Q: The target is a bacterial transporter, or possibly one domain of it: MLTELDEILKSLAPETDSQQYVFCQVPGDVTAYLEWAPVAIIQEREGSTLILTESAAREAGLEYADTFHRITLMVHSSLQAVGLTAAVSGRLAQAGIAANMVAGYCHDHIFVPAERAEEALGLLSGF

The starting design is a 64-residue minibinder: SRVREAFVYNPKTGRLIARIPLPDPDYTAEAVQSKKGDLYVLIRQKNGVLVPYIRFPKEELERQ

Backbone model:
């Protein structure tokens, strides 16, 4: 069990995969898009935001703008301490890297611009 | 202390098919069927984000 922030930061174990991700806006009922395996669904007044792989979004015919890489913090989210999000986002912000953080059931996920992903991974590995 | 659980039932048979621990008290689980008939369990977080967690294929549900 991780009981203090400094120990957690040294154990983040950030990992990336070989996929690119996009944020798509869809109207209404999100059940039509579940087969495309969205990473997350954010319900909003205007509709829903889906986070999908770029390949899934193209196959589904969805429009998107920028592409992102996902960095997953392999430390389990049920063990996370107060201040983890601030430390992670602060480290990236000091380098001028935009970060979109989404808490998963098991792990936190950070979406960064694809062109800054290698740098972001290095910064998060260096606590 | 005890972890809350969400109970997921087969929509056709009523049989219990999963027990999902919810260690954060603000999380809930929602079960929805896709157009193809698969049952998905989504975890709803307090910020309104839904994270797909489990899929039960339609064929599995029909065999119960």
């Amino acid at each position: 069990m991780l009981t203090e922030l400094d120990e957690i930061l040294k154990s983040l174990a950030p990992e990336t995969d070989s996929q690119q991700y996009v944020f798509c806006q869809v109207p209404g009922d999100v059940t039509a898009y579940l087969e495309w395996a969205p990473v997350a669904i954010i319900q909003e007044r205007e509709g829903s935001t889906l986070i999908l792989t770029e390949s899934a979004a193209r196959e589904a015919g969805l429009e998107y703008a920028d592409t992102f890489h996902r960095i997953t913090l392999m430390v389990h989210s049920s063990l996370q301490a107060v201040g983890l999000t601030a430390a992670v986002s602060g480290r990236l912000a000091q380098a001028g890297i935009a970060a979109n953080m989404v808490a998963g059931y098991c792990h936190d996920h950070i979406f960064v611009p694809a062109e800054r992903a290698e740098e972001a991974l290095g910064l998060l590995s260096g606590f | 202390s005890r972890v809350r659980e969400a109970f997921v039932y087969n929509p056709k048979t009523g049989r219990l098919i999963a027990r999902i621990p919810l260690p954060d008290p603000d999380y809930t689980a929602e079960a929805v069927q896709s157009k193809k008939g698969d049952l998905y369990v989504l975890i709803r977080q307090k910020n309104g984000v839904l994270v797909p967690y489990i899929r039960f294929p339609k064929e599995e549900l029909e065999r119960q």

Where do they meet?

A: The binder pairs a strand with the target's strand around Ile41. It also reaches a target helix carrying Thr31, Leu34 and Glu35, and a target loop carrying Tyr105. All structures and changes in binding described here are computed, not measured.

Q: Each candidate is compared with the parent, the best design so far. Does S34T+D38N weaken or strengthen binding?

A: It strengthens predicted binding and becomes the parent. Binder Thr34 keeps serine's hydrogen bond to target Glu35 and, with an extra methyl group, now rests against target Leu34 and Glu35. Binder Asn38 hydrogen-bonds to that glutamate, where aspartate had no stable contact and may have been repelled. Binder Val32 and Tyr40 also gain contacts with the helix. Neither swap can be credited alone.

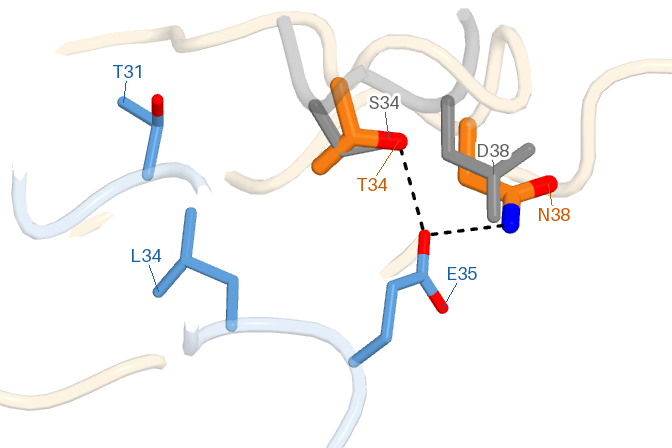
S34T+D38N beside target Thr31, Leu34 and Glu35, with old side chains gray, new ones orange and target residues blue. Dashes in these pictures mark polar contacts in a single prediction; some don't hold up in repeat predictions, and the text doesn't count them.

Q: Is L50M expected to enhance or reduce affinity?

A: Neither is expected, so the parent stays. Like leucine, methionine lies against target Ile41 and Gln43 and keeps the backbone hydrogen bond to Ile41. Either hydrophobic side chain seems to serve.

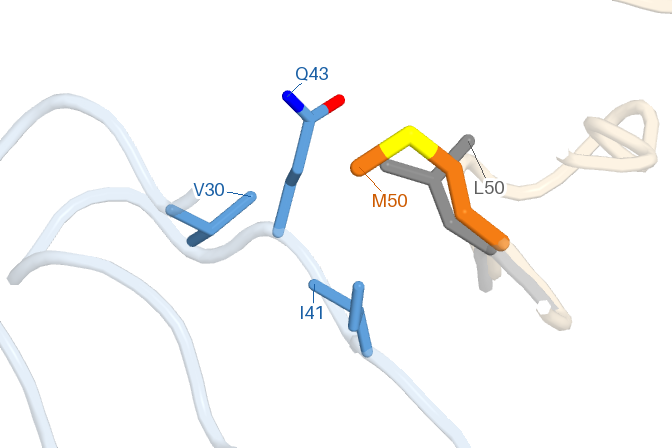
L50M beside target Val30, Ile41 and Gln43.

Q: Which label fits T34H: beneficial, detrimental or neutral?

A: Strongly detrimental in the prediction, so it is dropped. Threonine fits against target Leu34 and hydrogen-bonds to Glu35, whereas the histidine candidate cannot be placed reliably. The ring may be too bulky so near the helix.

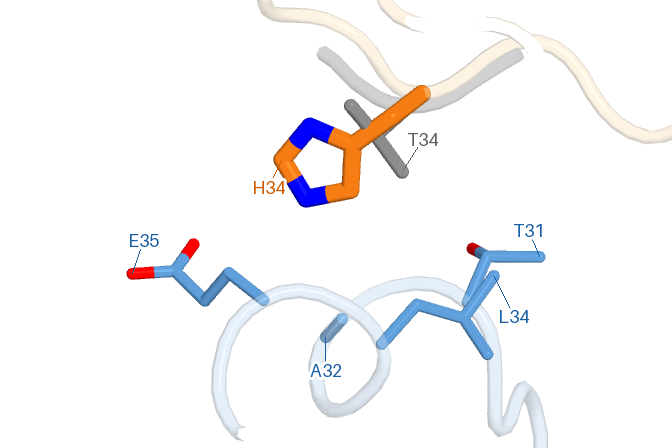
T34H beside target Thr31, Ala32, Leu34 and Glu35.

Q: Does R44K weaken or strengthen binding?

A: Predicted binding holds steady, and the parent keeps Arg44. Arginine hydrogen-bonds to target Gln43, while the shorter lysine only grazes it, which suggests this bond contributes little.

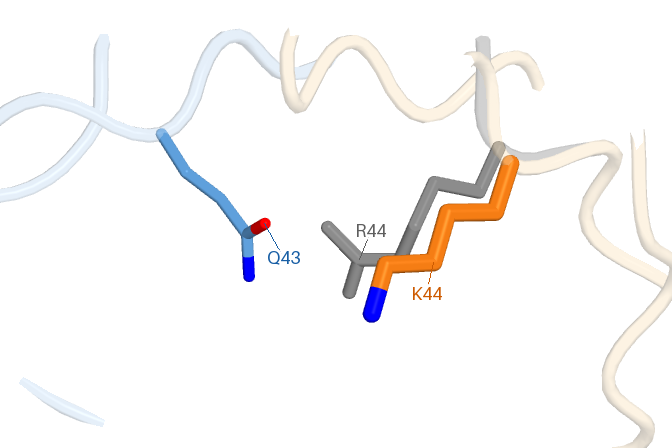
R44K beside target Gln43.

Q: Should I expect I43L to enhance or reduce affinity?

A: Expect a large reduction, so binder Ile43 stays. It sits against target Tyr105, and with leucine no convincing bound arrangement emerges. The two are the same size, so isoleucine's branching near the backbone, which suits strands, may be what matters.

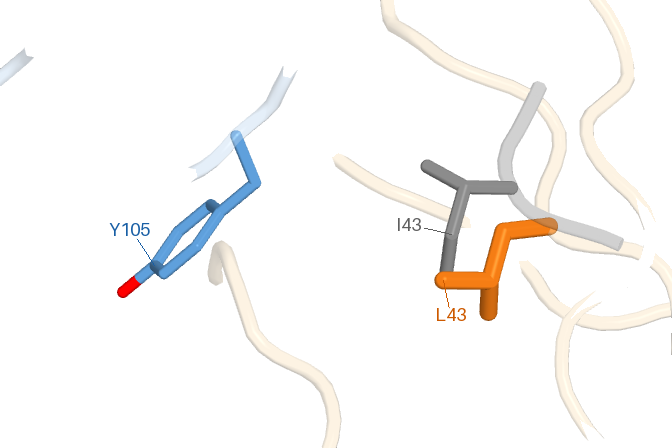
I43L beside target Tyr105.

Q: Is Y40L beneficial, detrimental or neutral?

A: It is predicted to be very detrimental and is discarded. Binder Tyr40 covers target Leu34 and Glu35 and hydrogen-bonds to the latter. Leucine has neither the broad ring nor the hydroxyl, which may be why the binder's placement becomes uncertain.

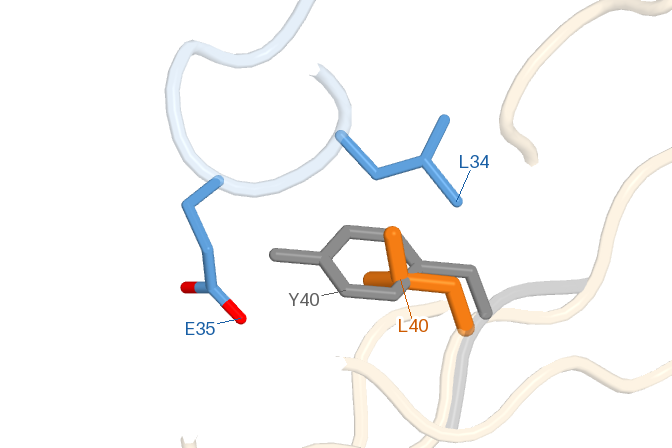
Y40L beside target Leu34 and Glu35.

Q: Does T34I make binding weaker or stronger?

A: Far weaker, as modelled, and binder Thr34 remains. Isoleucine branches like threonine but is larger and cannot supply its hydrogen bond to target Glu35. The candidate has no dependable bound position. Together with histidine, this suggests the spot needs something small and polar.

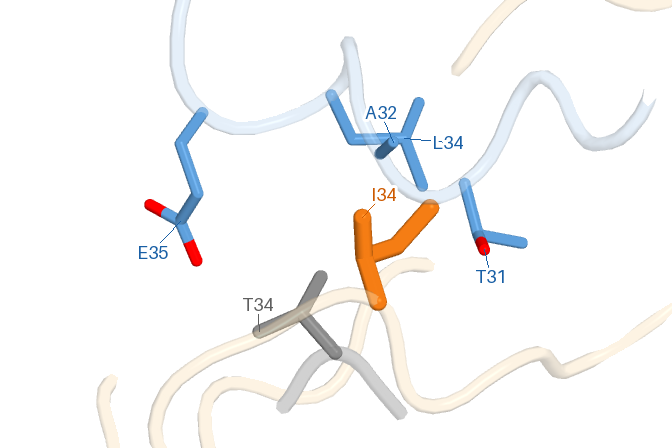
T34I, overlaid on the parent's pose, beside target Thr31, Ala32, Leu34 and Glu35.

Q: Is V51I expected to be affinity-enhancing or affinity-reducing?

A: It is expected to be enhancing and is carried forward. Valine only brushes target Val39 and Ala103, while isoleucine settles onto target Ala40. The added carbon probably fills a small hydrophobic gap beside the paired strands.

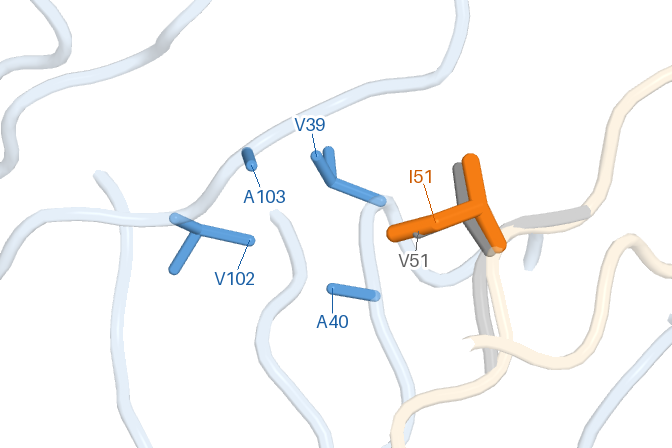
V51I beside target Val39, Ala40, Val102 and Ala103.

Q: How would you label Y27W: beneficial, detrimental or neutral?

A: Beneficial, by prediction, and it joins the parent. At this binder loop position, both tyrosine and tryptophan lean on target Tyr105. The partner is unchanged, but the larger ring system may bury more of it.

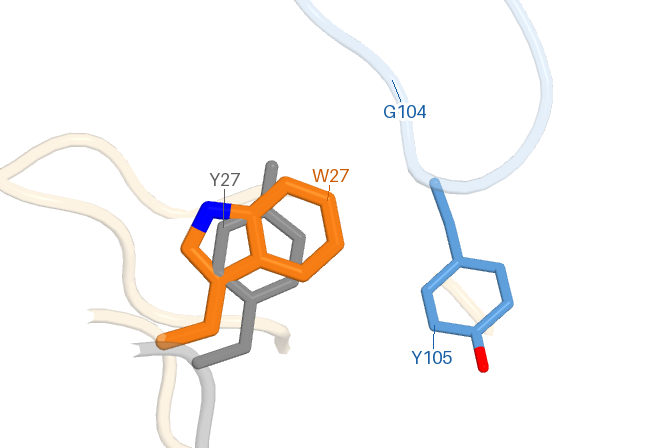
Y27W beside target Gly104 and Tyr105.

Q: Does L50E weaken or strengthen binding?

A: It sharply weakens predicted binding and is set aside. Glutamate keeps the backbone bond and packing with target Ile41 but loses leucine's contact with Gln43. Elsewhere, target Tyr105 loses binder Ile43 and gains binder Pro23. Since methionine is tolerated, the likely cost is putting a charge against a hydrophobic surface.

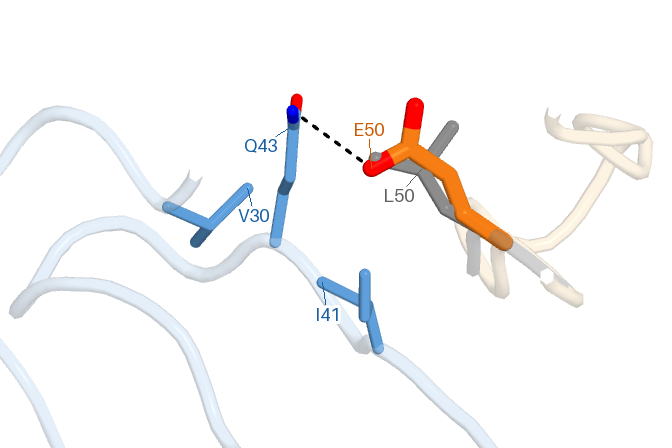
L50E beside target Val30, Ile41 and Gln43.

Q: Is I43V+Y53S expected to raise or lower affinity?

A: It is expected to lower it greatly, so neither swap is kept. Binder Ile43 and Tyr53 both press on target Tyr105. Valine hardly reaches that ring, and serine makes no lasting target contact. Shrinking both probably uncovers the ring, though their shares of the loss cannot be separated.

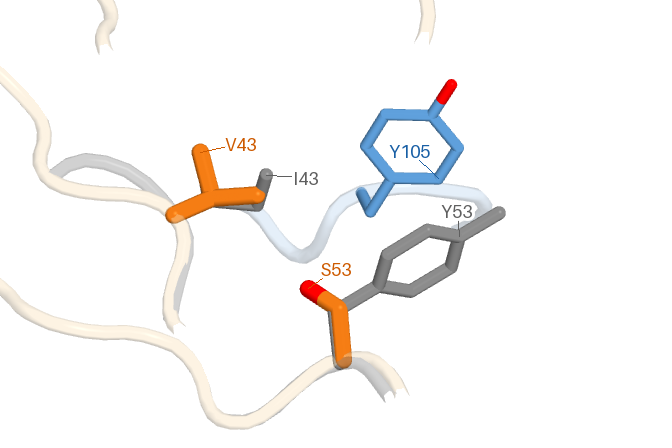
I43V+Y53S beside target Tyr105.

Q: Choose one label for V49W: beneficial, detrimental or neutral.

A: Highly detrimental, as computed, so binder Val49 stays. Valine touches target Ile42, while tryptophan spreads over target Ala40, Ile41, Ile42, Ile51 and Val102. However, binder Gly48 loses its backbone hydrogen bond with target Gln43, and binder Pro52 leaves target Pro38. The big ring seems to gain its contacts by prying the strands apart.

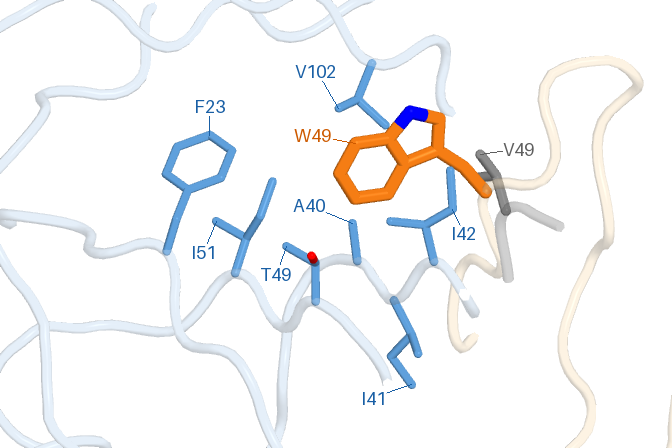
V49W among target residues including Ala40, Ile41, Ile42, Ile51 and Val102.

Q: Does V32F loosen or tighten binding?

A: Neither; computed binding is about level, and the parent is unchanged. Phenylalanine meets target Thr31 and Leu34 just as valine does, and binder Pro23 picks up a contact with target Tyr105. There appears to be room for the ring but no reward for it.

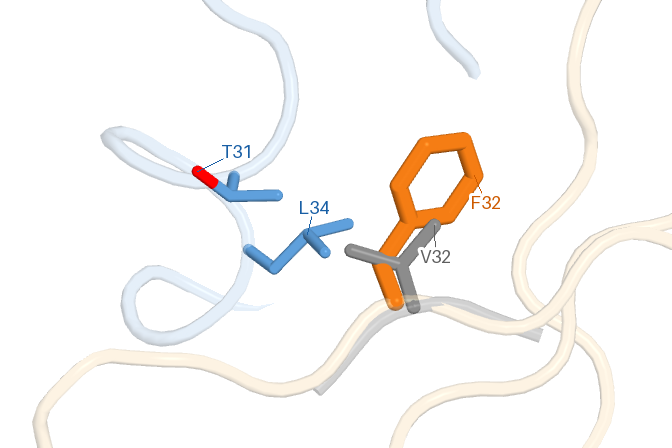
V32F beside target Thr31 and Leu34.

Q: Would R44P+Y53A be expected to enhance or reduce affinity?

A: A steep reduction is expected, and both swaps are dropped. In the parent, Arg44 hydrogen-bonds to target Gln43 and Tyr53 lies on target Tyr105, but this candidate yields no trustworthy complex. Proline may disrupt the binder's strand, and alanine removes most of a packing side chain. Either or both could be responsible.

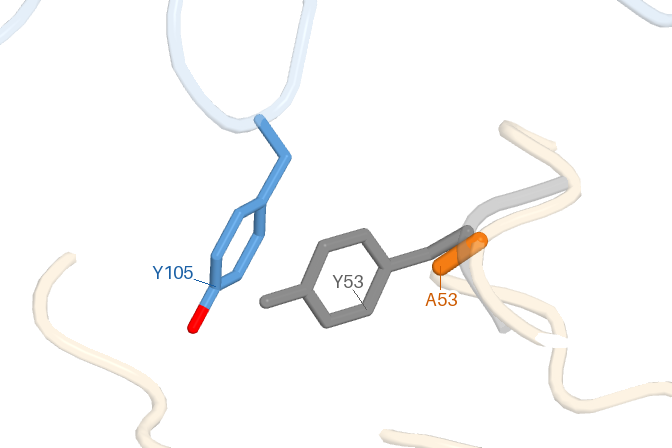
The Y53A swap beside target Tyr105.

Q: And Y53L: beneficial, detrimental or neutral?

A: It is predicted to be beneficial and becomes the parent. Leucine takes over tyrosine's contact with target Tyr105, so an aromatic ring is apparently unnecessary here. Unlike serine or alanine, it retains hydrophobic bulk, though the contacts do not explain why it beats tyrosine.

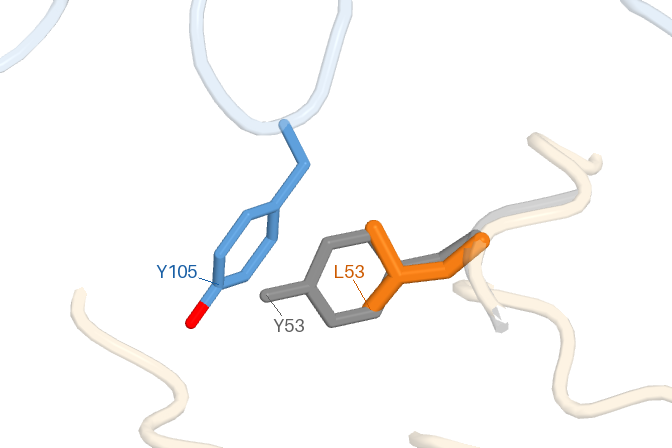
Y53L beside target Tyr105.

Q: Does N38R weaken or strengthen binding?

A: It weakens modelled binding, so binder Asn38 stays. Arginine replaces the hydrogen bond to target Glu35 with packing and a salt bridge, but binder Thr34 stops resting against that glutamate. The charge pair may not repay the cost of ordering a long side chain and disturbing a neighbor.

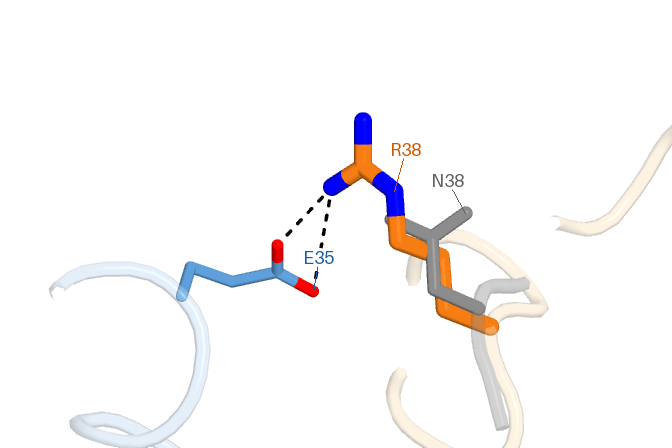
N38R beside target Glu35.

Q: Which design is best overall?

A: The one carrying Y27W+S34T+D38N+V51I+Y53L, which is predicted to bind far better than the start and has a confidently modelled interface: SRVREAFVYNPKTGRLIARIPLPDPDWTAEAVQTKKGNLYVLIRQKNGVLIPLIRFPKEELERQ

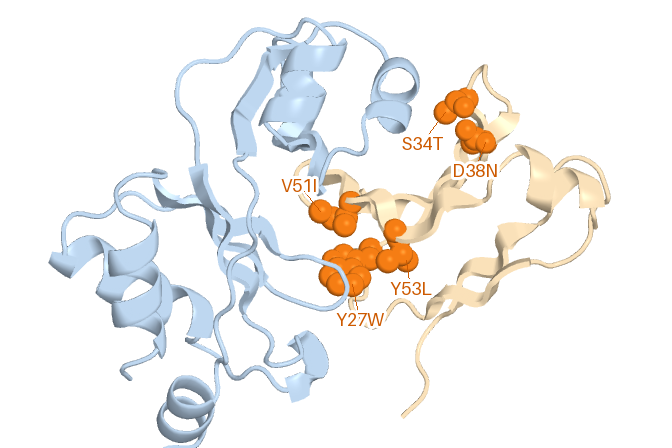
The whole final complex, with the target pale blue, the binder pale orange and side chains that differ from the start as orange spheres.

Q: What does this target want from a binder?

A: At the target's helix, the predictions favor neutral hydrogen-bonding partners for Glu35, supplied by binder Thr34, Asn38 and Tyr40. Binder Val32, Thr34 and Tyr40 also cover target Leu34. They disfavor histidine or isoleucine at binder position 34, arginine at 38 and leucine at 40.

Along the target's strand, they favor intact backbone pairing through binder Gly48 and Leu50, supported by hydrophobic side chains of fitting size: valine at binder position 49, leucine or methionine at 50, and isoleucine at 51. Tryptophan at 49 and glutamate at 50 are the choices to avoid.

Around target Tyr105, they favor a hydrophobic cradle of binder Ile20, Trp27, Ile43 and Leu53. Reshaping Ile43 fares badly, as do the paired swaps that leave a small residue at binder position 53. Throughout, added contacts seem to pay only when the existing fit is preserved.